# Antibody mutations against the toxin RelE

The target is addiction module toxin RelE, from Burkholderiales: MTWNVVYFNDQVKREVFELPDGILASYLRLVDIMEEFGADLRMPHSRAMGDGLFELRPRGEEGIGRVFYCMHVNRQVVVLHSFVKKTQETPRNELSKARKRLKEVQRSKEVVRNG

The starting antibody Fv, with each chain numbered sequentially: VH: EVQLVESGGGLVQPGGSLRLSCAASGFTVRSSFMNWVRQAPGKGLEWVGEIANIDGEPTTHYAESVKGRFTISRDDSKNSLYLQMNSLKTEDTAVYYCARARFVRLTDLSLVYVFDPWGQGTTVTVSS VL: DIVMTQTPLSLSVTPGQPASISCKSSQSIKKIAGVTYFNWVLQKPGQSPQRLIYEVSNRASGVPDRFSGSGSGTDFTLKISRVEAEDVGVYYCMQQRYGSTFGQGTKLEIK

Predicted starting complex, target first:
């Protein structure tokens, strides 16, 4: 019934919680919505990036964050990568990190243990 | 340095309208979770509603007691929050506070979501 | 609709004595992504409300260590080990997980 937001690993979790305070606050509210109403959070809150990759864009006074995630077995939302947008374009290296971790998650039928 | 100042309260007849203002300094209203809370004379605190811009579009939520009658908005150029109150009832008589919601880190690094700061309040009296 | 119920609604305490305030919610207030959406607010006489942040065994910066809290799920408690004159006011518990809801308030007075 409820969805659970988990993190790919401890490093990803730390990086999310090190986002600037305003961006982090918005991210946490998006997580709240996602866990209550489901991971199929389409516009305006979530953007599909193809191949099962999704993006949240938490906004704060510091700017706009980007948080990549995927859906996984047992109603998990797995956060794969986060960063603060410095330009209008998504840097290729940030997207590549997220897609690499996405493939690792998709290869497994096991629940991600990092919460 | 971080402050909220409400204004626009006054005496109004039932069925009337009034607009409250909340001027913010020390932070940006556009990027914040802003709330209205009221307190009827001799009563406890009652949440009225919120406006937030969590991902690019402002969203609002209201307590059932005011839904359809009250509208929260903001003016980013004036760094101000507004409460438009229509179809006022005697039950709406209260001190109205604006408040920013934010996360505070505790000593164990966990987060708690709180209202901080609060304004000083502005009084609305709905009476014949 | 989540209801927060405080007991007692009024408390008169001799200076230096302990005080305890209970808050029960109609639904469990669970942590979400490591965030607790429960805290306490103090409104001193003639003032606007002020934050008094508290979760199990933690206080916000600037809150005296005589304040302690406990609880989880539906049951929460705020304790003051030694009440001082500056502690008078109305204490509200609140949740912000399912909208924002306050308890009825507990008025603390000095005997």
């Amino acid at each position: 019934m409820t969805w659970n937001v988990v993190y790919f690993n401890d490093q990803v979790k730390r990086e999310v919680f090190e986002l600037p305070d305003g961006i982090l606050a918005s991210y946490l509210r998006l997580v709240d919505i996602m866990e209550e109403f489901g991971a199929d959070l389409r516009m305006p809150h979530s953007r599909a990036m193809g191949d099962g990759l999704f993006e949240l864009r938490p906004r704060g006074e510091e700017g706009i964050g980007r948080v990549f995630y995927c859906m996984h077995v047992n109603r998990q939302v797995v956060v794969l990568h986060s960063f603060v947008k410095k330009t209008q374009e998504t840097p290729r290296n940030e997207l590549s990190k997220a897609r690499k971790r996405l493939k690792e998650v998709q290869r497994s039928k096991e629940v991600v243990r990092n919460g | 340095e971080v402050q909220l100042v409400e204004s626009g309260g006054g005496l109004v007849q039932p069925g009337g309208s009034l607009r409250l203002s909340c001027a913010a300094s020390g932070f940006t209203v556009r990027s914040s979770f802003m709330n209205w809370v009221r307190q009827a004379p001799g009563k406890g605190l009652e949440w009225v509603g919120e406006i937030a811009n969590i991902d690019g579009e402002p969203t609002t939520h209201y307590a059932e007691s005011v839904k359809g009658r009250f509208t929260i908005s903001r003016d980013d150029s004036k760094n101000s929050l507004y409460l438009q109150m229509n179809s006022l009832k005697t039950e709406d008589t209260a001190v109205y506070y604006c408040a920013r919601a934010r996360f505070v880190r505790l000593t164990d690094l966990s987060l708690v979501y709180v209202f901080d700061p609060w304004g000083q309040g502005t009084t609305v009296t709905v009476s014949s | 609709d989540i209801v927060m119920t405080q007991t007692p609604l009024s408390l008169s305490v001799t200076p230096g004595q302990p005080a305890s305030i209970s808050c029960k919610s109609s639904q469990s207030i669970k942590k979400i992504a490591g965030v607790t959406y429960f805290n306490w607010v103090l409104q001193k006489p003639g003032q606007s409300p002020q934050r008094l942040i508290y979760e199990v065994s933690n206080r916000a910066s600037g809150v005296p260590d005589r304040f302690s809290g406990s609880g989880s799920g539906t049951d929460f408690t705020l304790k003051i080990s030694r009440v001082e004159a500056e502690d008078v006011g109305v204490y509200y518990c609140m949740q912000q997980r399912y909208g924002s809801t306050f308890g009825q308030g507990t008025k603390l007075e000095i005997k």

Every structure and binding outcome described here is computed, not measured.

## 1. What does heavy-chain F to M at position 103 do?

Result: Computed binding goes up, making this candidate the incumbent, or best so far. In CDR-H3, phenylalanine rests against RelE's A25 and L28; flexible methionine also reaches L24. Nearby heavy-chain R105 and Y113 gain hydrogen bonds to the target backbone, which may contribute.

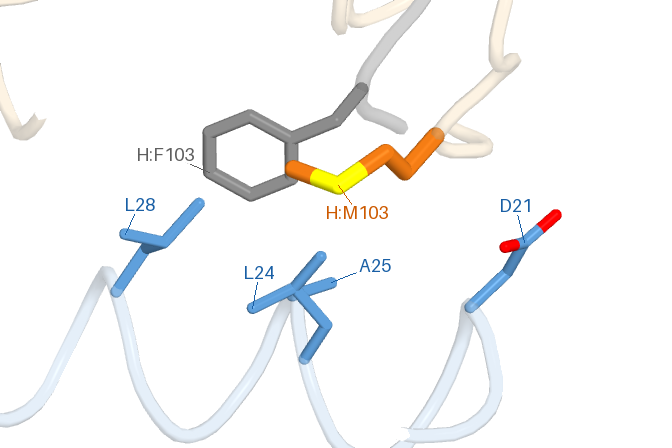
Heavy-chain F (gray) to M (orange) at position 103, with RelE's L24, A25 and L28 (blue). Throughout, dashed lines are the polar contacts of just the one model drawn; the text goes by what most predictions agree on, which may be fewer bonds.

## 2. How does heavy-chain Y to L at position 113 fare?

Result: Predicted affinity is far lower. This CDR-H3 tyrosine touches RelE's A25 and hydrogen-bonds to its backbone. Leucine lacks the necessary hydroxyl, but the candidate cannot be placed reliably, so the cause is uncertain.

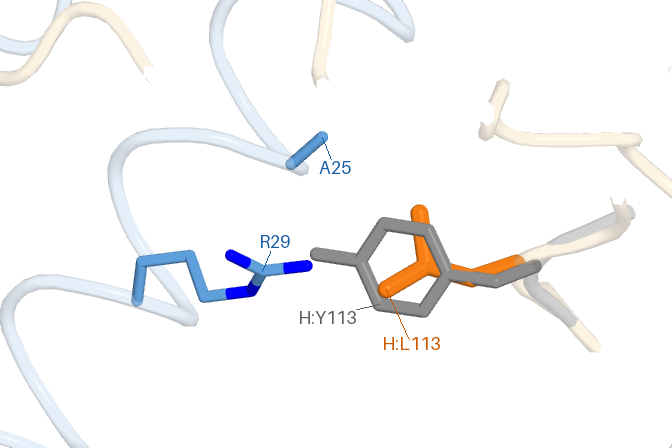
Heavy-chain Y to L at position 113, overlaid on the earlier pose near RelE's A25 and R29.

## 3. What about heavy-chain R to M at position 105?

Result: The calculation strongly disfavors it. This CDR-H3 arginine forms a salt bridge with RelE's D21 and hydrogen-bonds to the backbone of F17 and L19. Methionine's side chain can do neither, probably explaining why no dependable binding arrangement emerges.

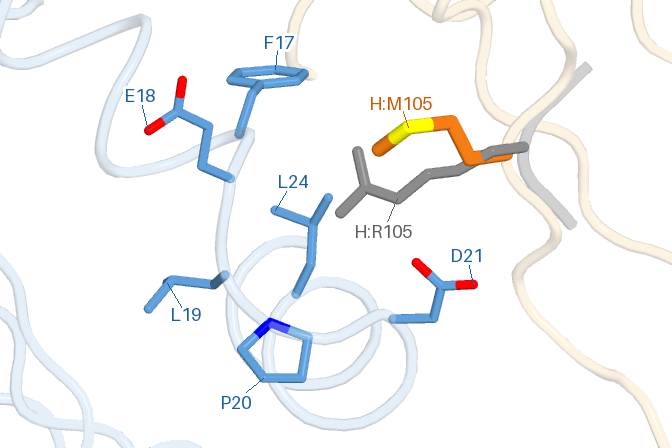
Heavy-chain R to M at position 105, overlaid on the earlier pose near RelE's F17, L19 and D21.

## 4. Does heavy-chain E to D at position 57 matter?

Result: Computed binding drops sharply. The CDR-H2 glutamate lies against RelE's P44. Aspartate keeps the charge but is shorter, so reach may matter, although this candidate's placement is unresolved.

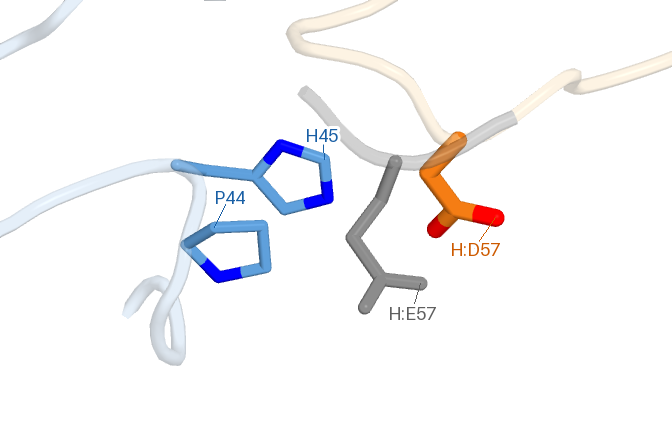
Heavy-chain E to D at position 57, beside RelE's P44 and H45.

## 5. And heavy-chain E to V at position 57?

Result: It ranks far lower, again without a trustworthy pose. Hydrophobic valine might seem suited to RelE's P44, but both replacements are shorter than glutamate, suggesting that length counts.

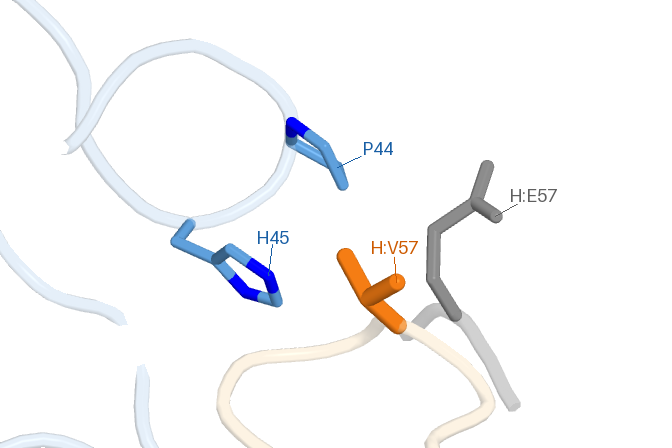
Heavy-chain E to V at position 57, overlaid on the earlier pose near RelE's P44 and H45.

## 6. What if heavy-chain M to F at position 103 accompanies Y to K at position 113?

Result: The predicted effect is positive, and both mutations carry forward. The restored phenylalanine touches only RelE's L28, while lysine gives up tyrosine's hold on A25 and finds no stable partner. The antibody shifts: heavy-chain L109 meets RelE's D10 and K13, and heavy-chain E50 loses its salt bridge to R29. Neither mutation can be credited alone.

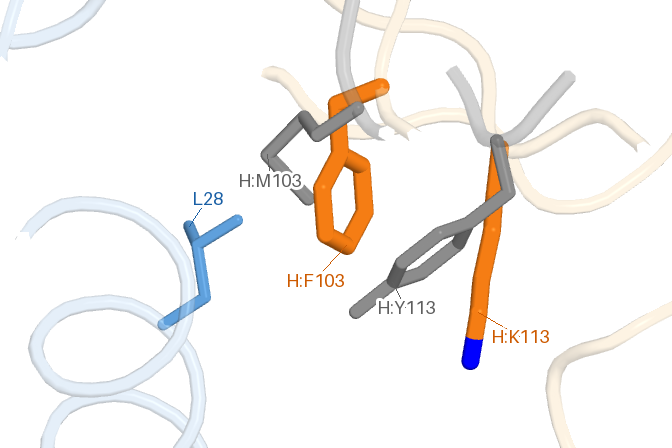
Heavy-chain M to F at position 103 and Y to K at position 113, with RelE's L28 and the old binder overlaid on the new pose.

## 7. What follows from heavy-chain R to K at position 30?

Result: Predicted affinity is essentially unchanged, so the incumbent stays. Both side chains reach RelE's E61 from CDR-H1. Lysine adds a salt bridge there, without evident benefit.

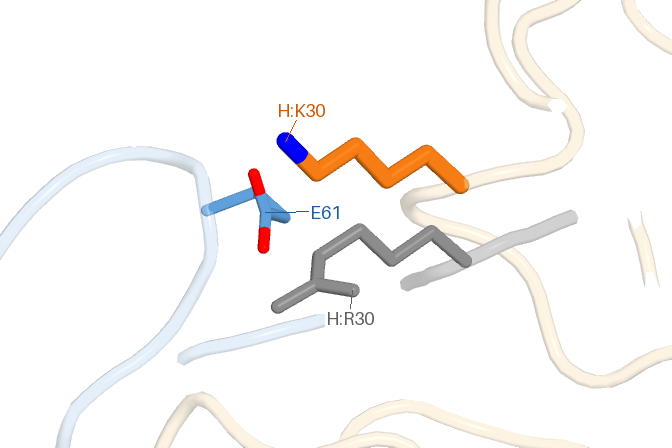
Heavy-chain R to K at position 30, beside RelE's E61.

## 8. How does heavy-chain L to R at position 109 compare?

Result: Computed binding goes down. The CDR-H3 leucine nestles against RelE's D10, K13 and R14, with a backbone hydrogen bond to K13. Arginine loses these contacts and puts positive charge near R14. Repulsion plausibly contributes to the accompanying shift in pose.

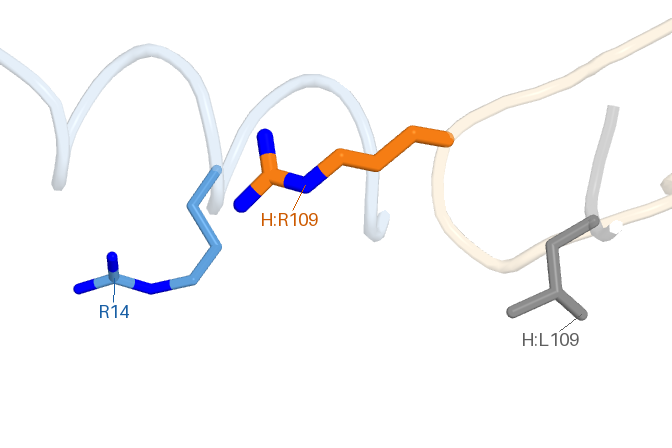
Heavy-chain L to R at position 109, with RelE's R14 and the old binder overlaid on the new pose.

## 9. What happens with heavy-chain I to L at position 54?

Result: The candidate ranks lower. In CDR-H2, isoleucine touches RelE's R29; leucine adds S26, L30 and a backbone hydrogen bond with R59. However, the antibody moves, and heavy-chain F103 and L109 lose contacts that may matter more.

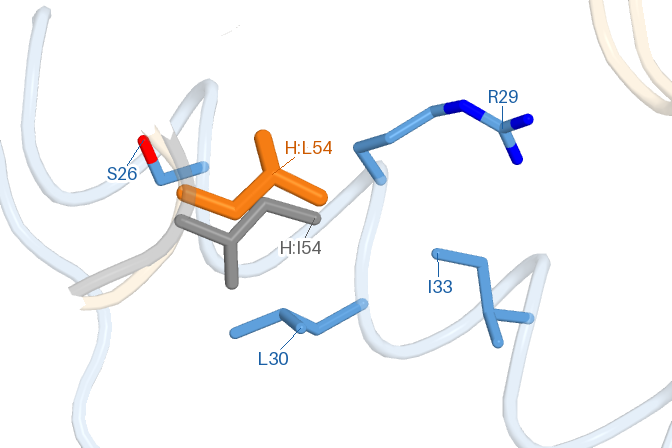
Heavy-chain I to L at position 54, with RelE's S26, R29 and L30 and the old binder overlaid on the new pose.

## 10. What about heavy-chain L to V at position 111?

Result: The predicted effect is negative. This CDR-H3 leucine spans RelE's F17 and L24, whereas valine reaches only F17. The shorter side chain seems to cover too little of this hydrophobic patch.

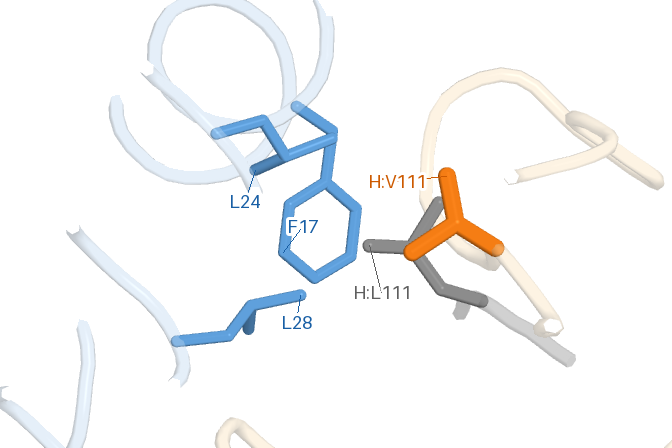
Heavy-chain L to V at position 111, beside RelE's F17, L24 and L28.

## 11. What does light-chain Y to F at position 37 do?

Result: Predicted affinity is higher, and this becomes the incumbent. The CDR-L1 tyrosine only grazes RelE's D32, while phenylalanine settles against L28. Removing the hydroxyl probably suits that nonpolar neighbor. Heavy-chain D55 and F103 also gain hydrogen bonds to RelE's S26 and D21, respectively.

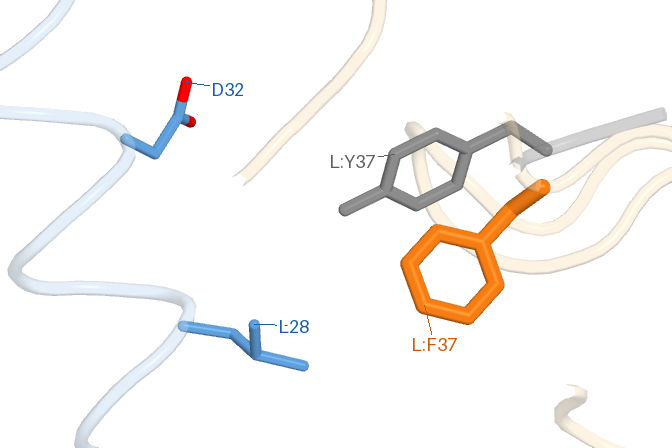
Light-chain Y to F at position 37, beside RelE's L28 and D32.

## 12. How does heavy-chain R to K at position 30 fare in this background?

Result: Computed binding holds about level, and arginine stays. Both residues now form a salt bridge with RelE's E61, so either positive side chain appears adequate.

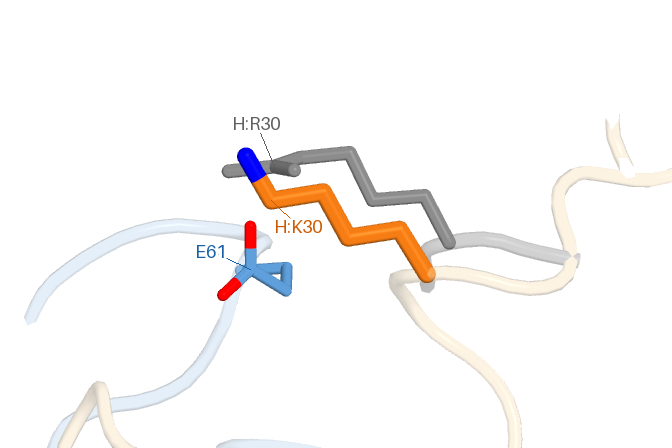
Heavy-chain R to K at position 30, beside RelE's E61.

## 13. What comes of heavy-chain F to V at position 103?

Result: It is strongly disfavored by the calculation. Phenylalanine now covers RelE's D21, L24, A25 and L28, with a backbone hydrogen bond to D21. Valine retains only L24 and L28, and is probably too small for the site.

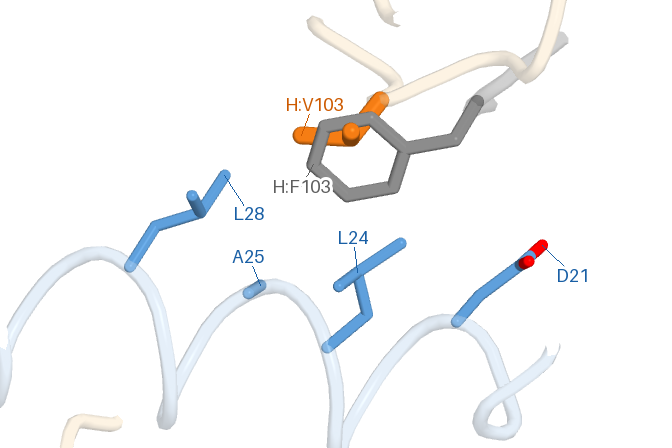
Heavy-chain F to V at position 103, beside RelE's D21, L24, A25 and L28.

## 14. And heavy-chain F to H at position 103?

Result: Predicted affinity is lower. Histidine keeps phenylalanine's partners and adds a hydrogen bond to RelE's D21, so its own contacts do not explain the decline. A polar ring may suit the target's L24 and L28 less well.

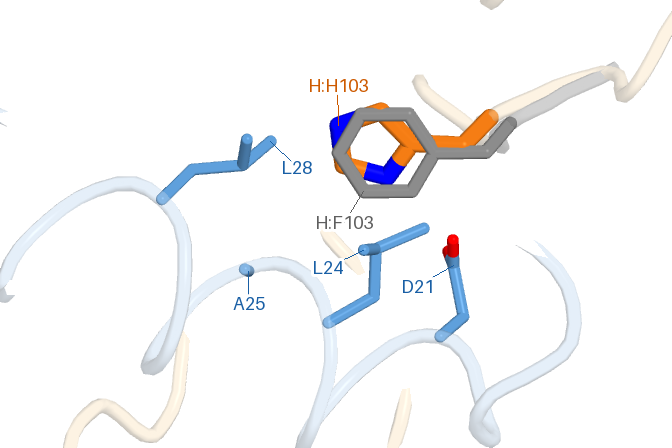
Heavy-chain F to H at position 103, beside RelE's D21, L24, A25 and L28.

## 15. What if heavy-chain N to E at position 53 accompanies light-chain A to K at position 33?

Result: The pair ranks far lower. In CDR-H2, asparagine's hydrogen bond to RelE's E61 gives way to a glutamate salt bridge with R59. In CDR-L1, where alanine only brushed the target, lysine contacts F17, L28 and V31 and pairs with E35. The antibody shifts, separating heavy-chain R30 from RelE's E61. Such losses may outweigh the gains, but neither mutation can be blamed alone.

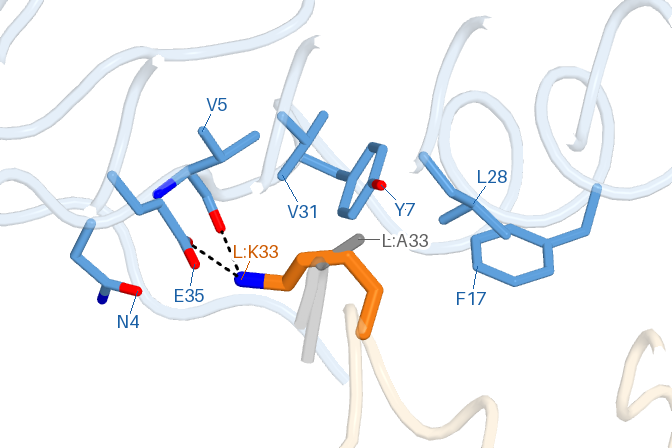
Light-chain A to K at position 33, beside RelE's V5, F17, L28, V31 and E35.

## What does RelE want from a binder?

Candidate 11 is the overall best, with predicted affinity far above the start. Its net mutations are heavy-chain Y to K at position 113 and light-chain Y to F at position 37.

Its sequence: VH: EVQLVESGGGLVQPGGSLRLSCAASGFTVRSSFMNWVRQAPGKGLEWVGEIANIDGEPTTHYAESVKGRFTISRDDSKNSLYLQMNSLKTEDTAVYYCARARFVRLTDLSLVKVFDPWGQGTTVTVSS VL: DIVMTQTPLSLSVTPGQPASISCKSSQSIKKIAGVTFFNWVLQKPGQSPQRLIYEVSNRASGVPDRFSGSGSGTDFTLKISRVEAEDVGVYYCMQQRYGSTFGQGTKLEIK

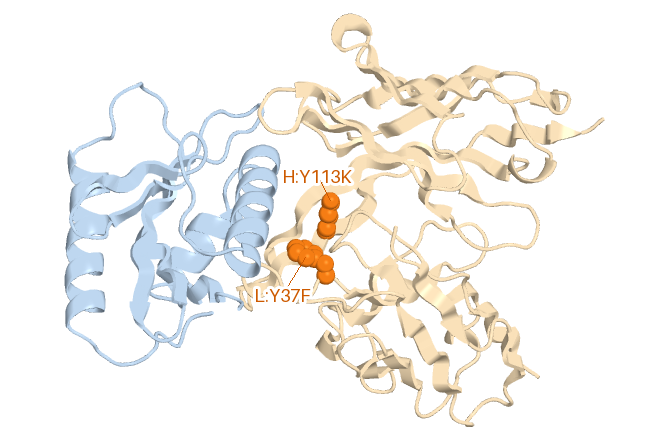
The final complex, with RelE pale blue, the antibody pale orange and side chains differing from the start as orange spheres.

The predictions favor sizable hydrophobic side chains over RelE's helical F17, L24, A25 and L28, supplied by heavy-chain F103 and L111 and light-chain F37. Methionine also serves at heavy-chain position 103 in the starting background.

Around that patch, they favor heavy-chain R105 for RelE's D21 and nearby backbone, heavy-chain L109 beside the target's K13 and R14, and arginine or lysine at heavy-chain position 30 facing E61. Heavy-chain I54 and E57 are best retained.

They disfavor shorter or more polar residues on the hydrophobic patch, positive charge beside RelE's R14, and new contacts that come at the cost of the established pose.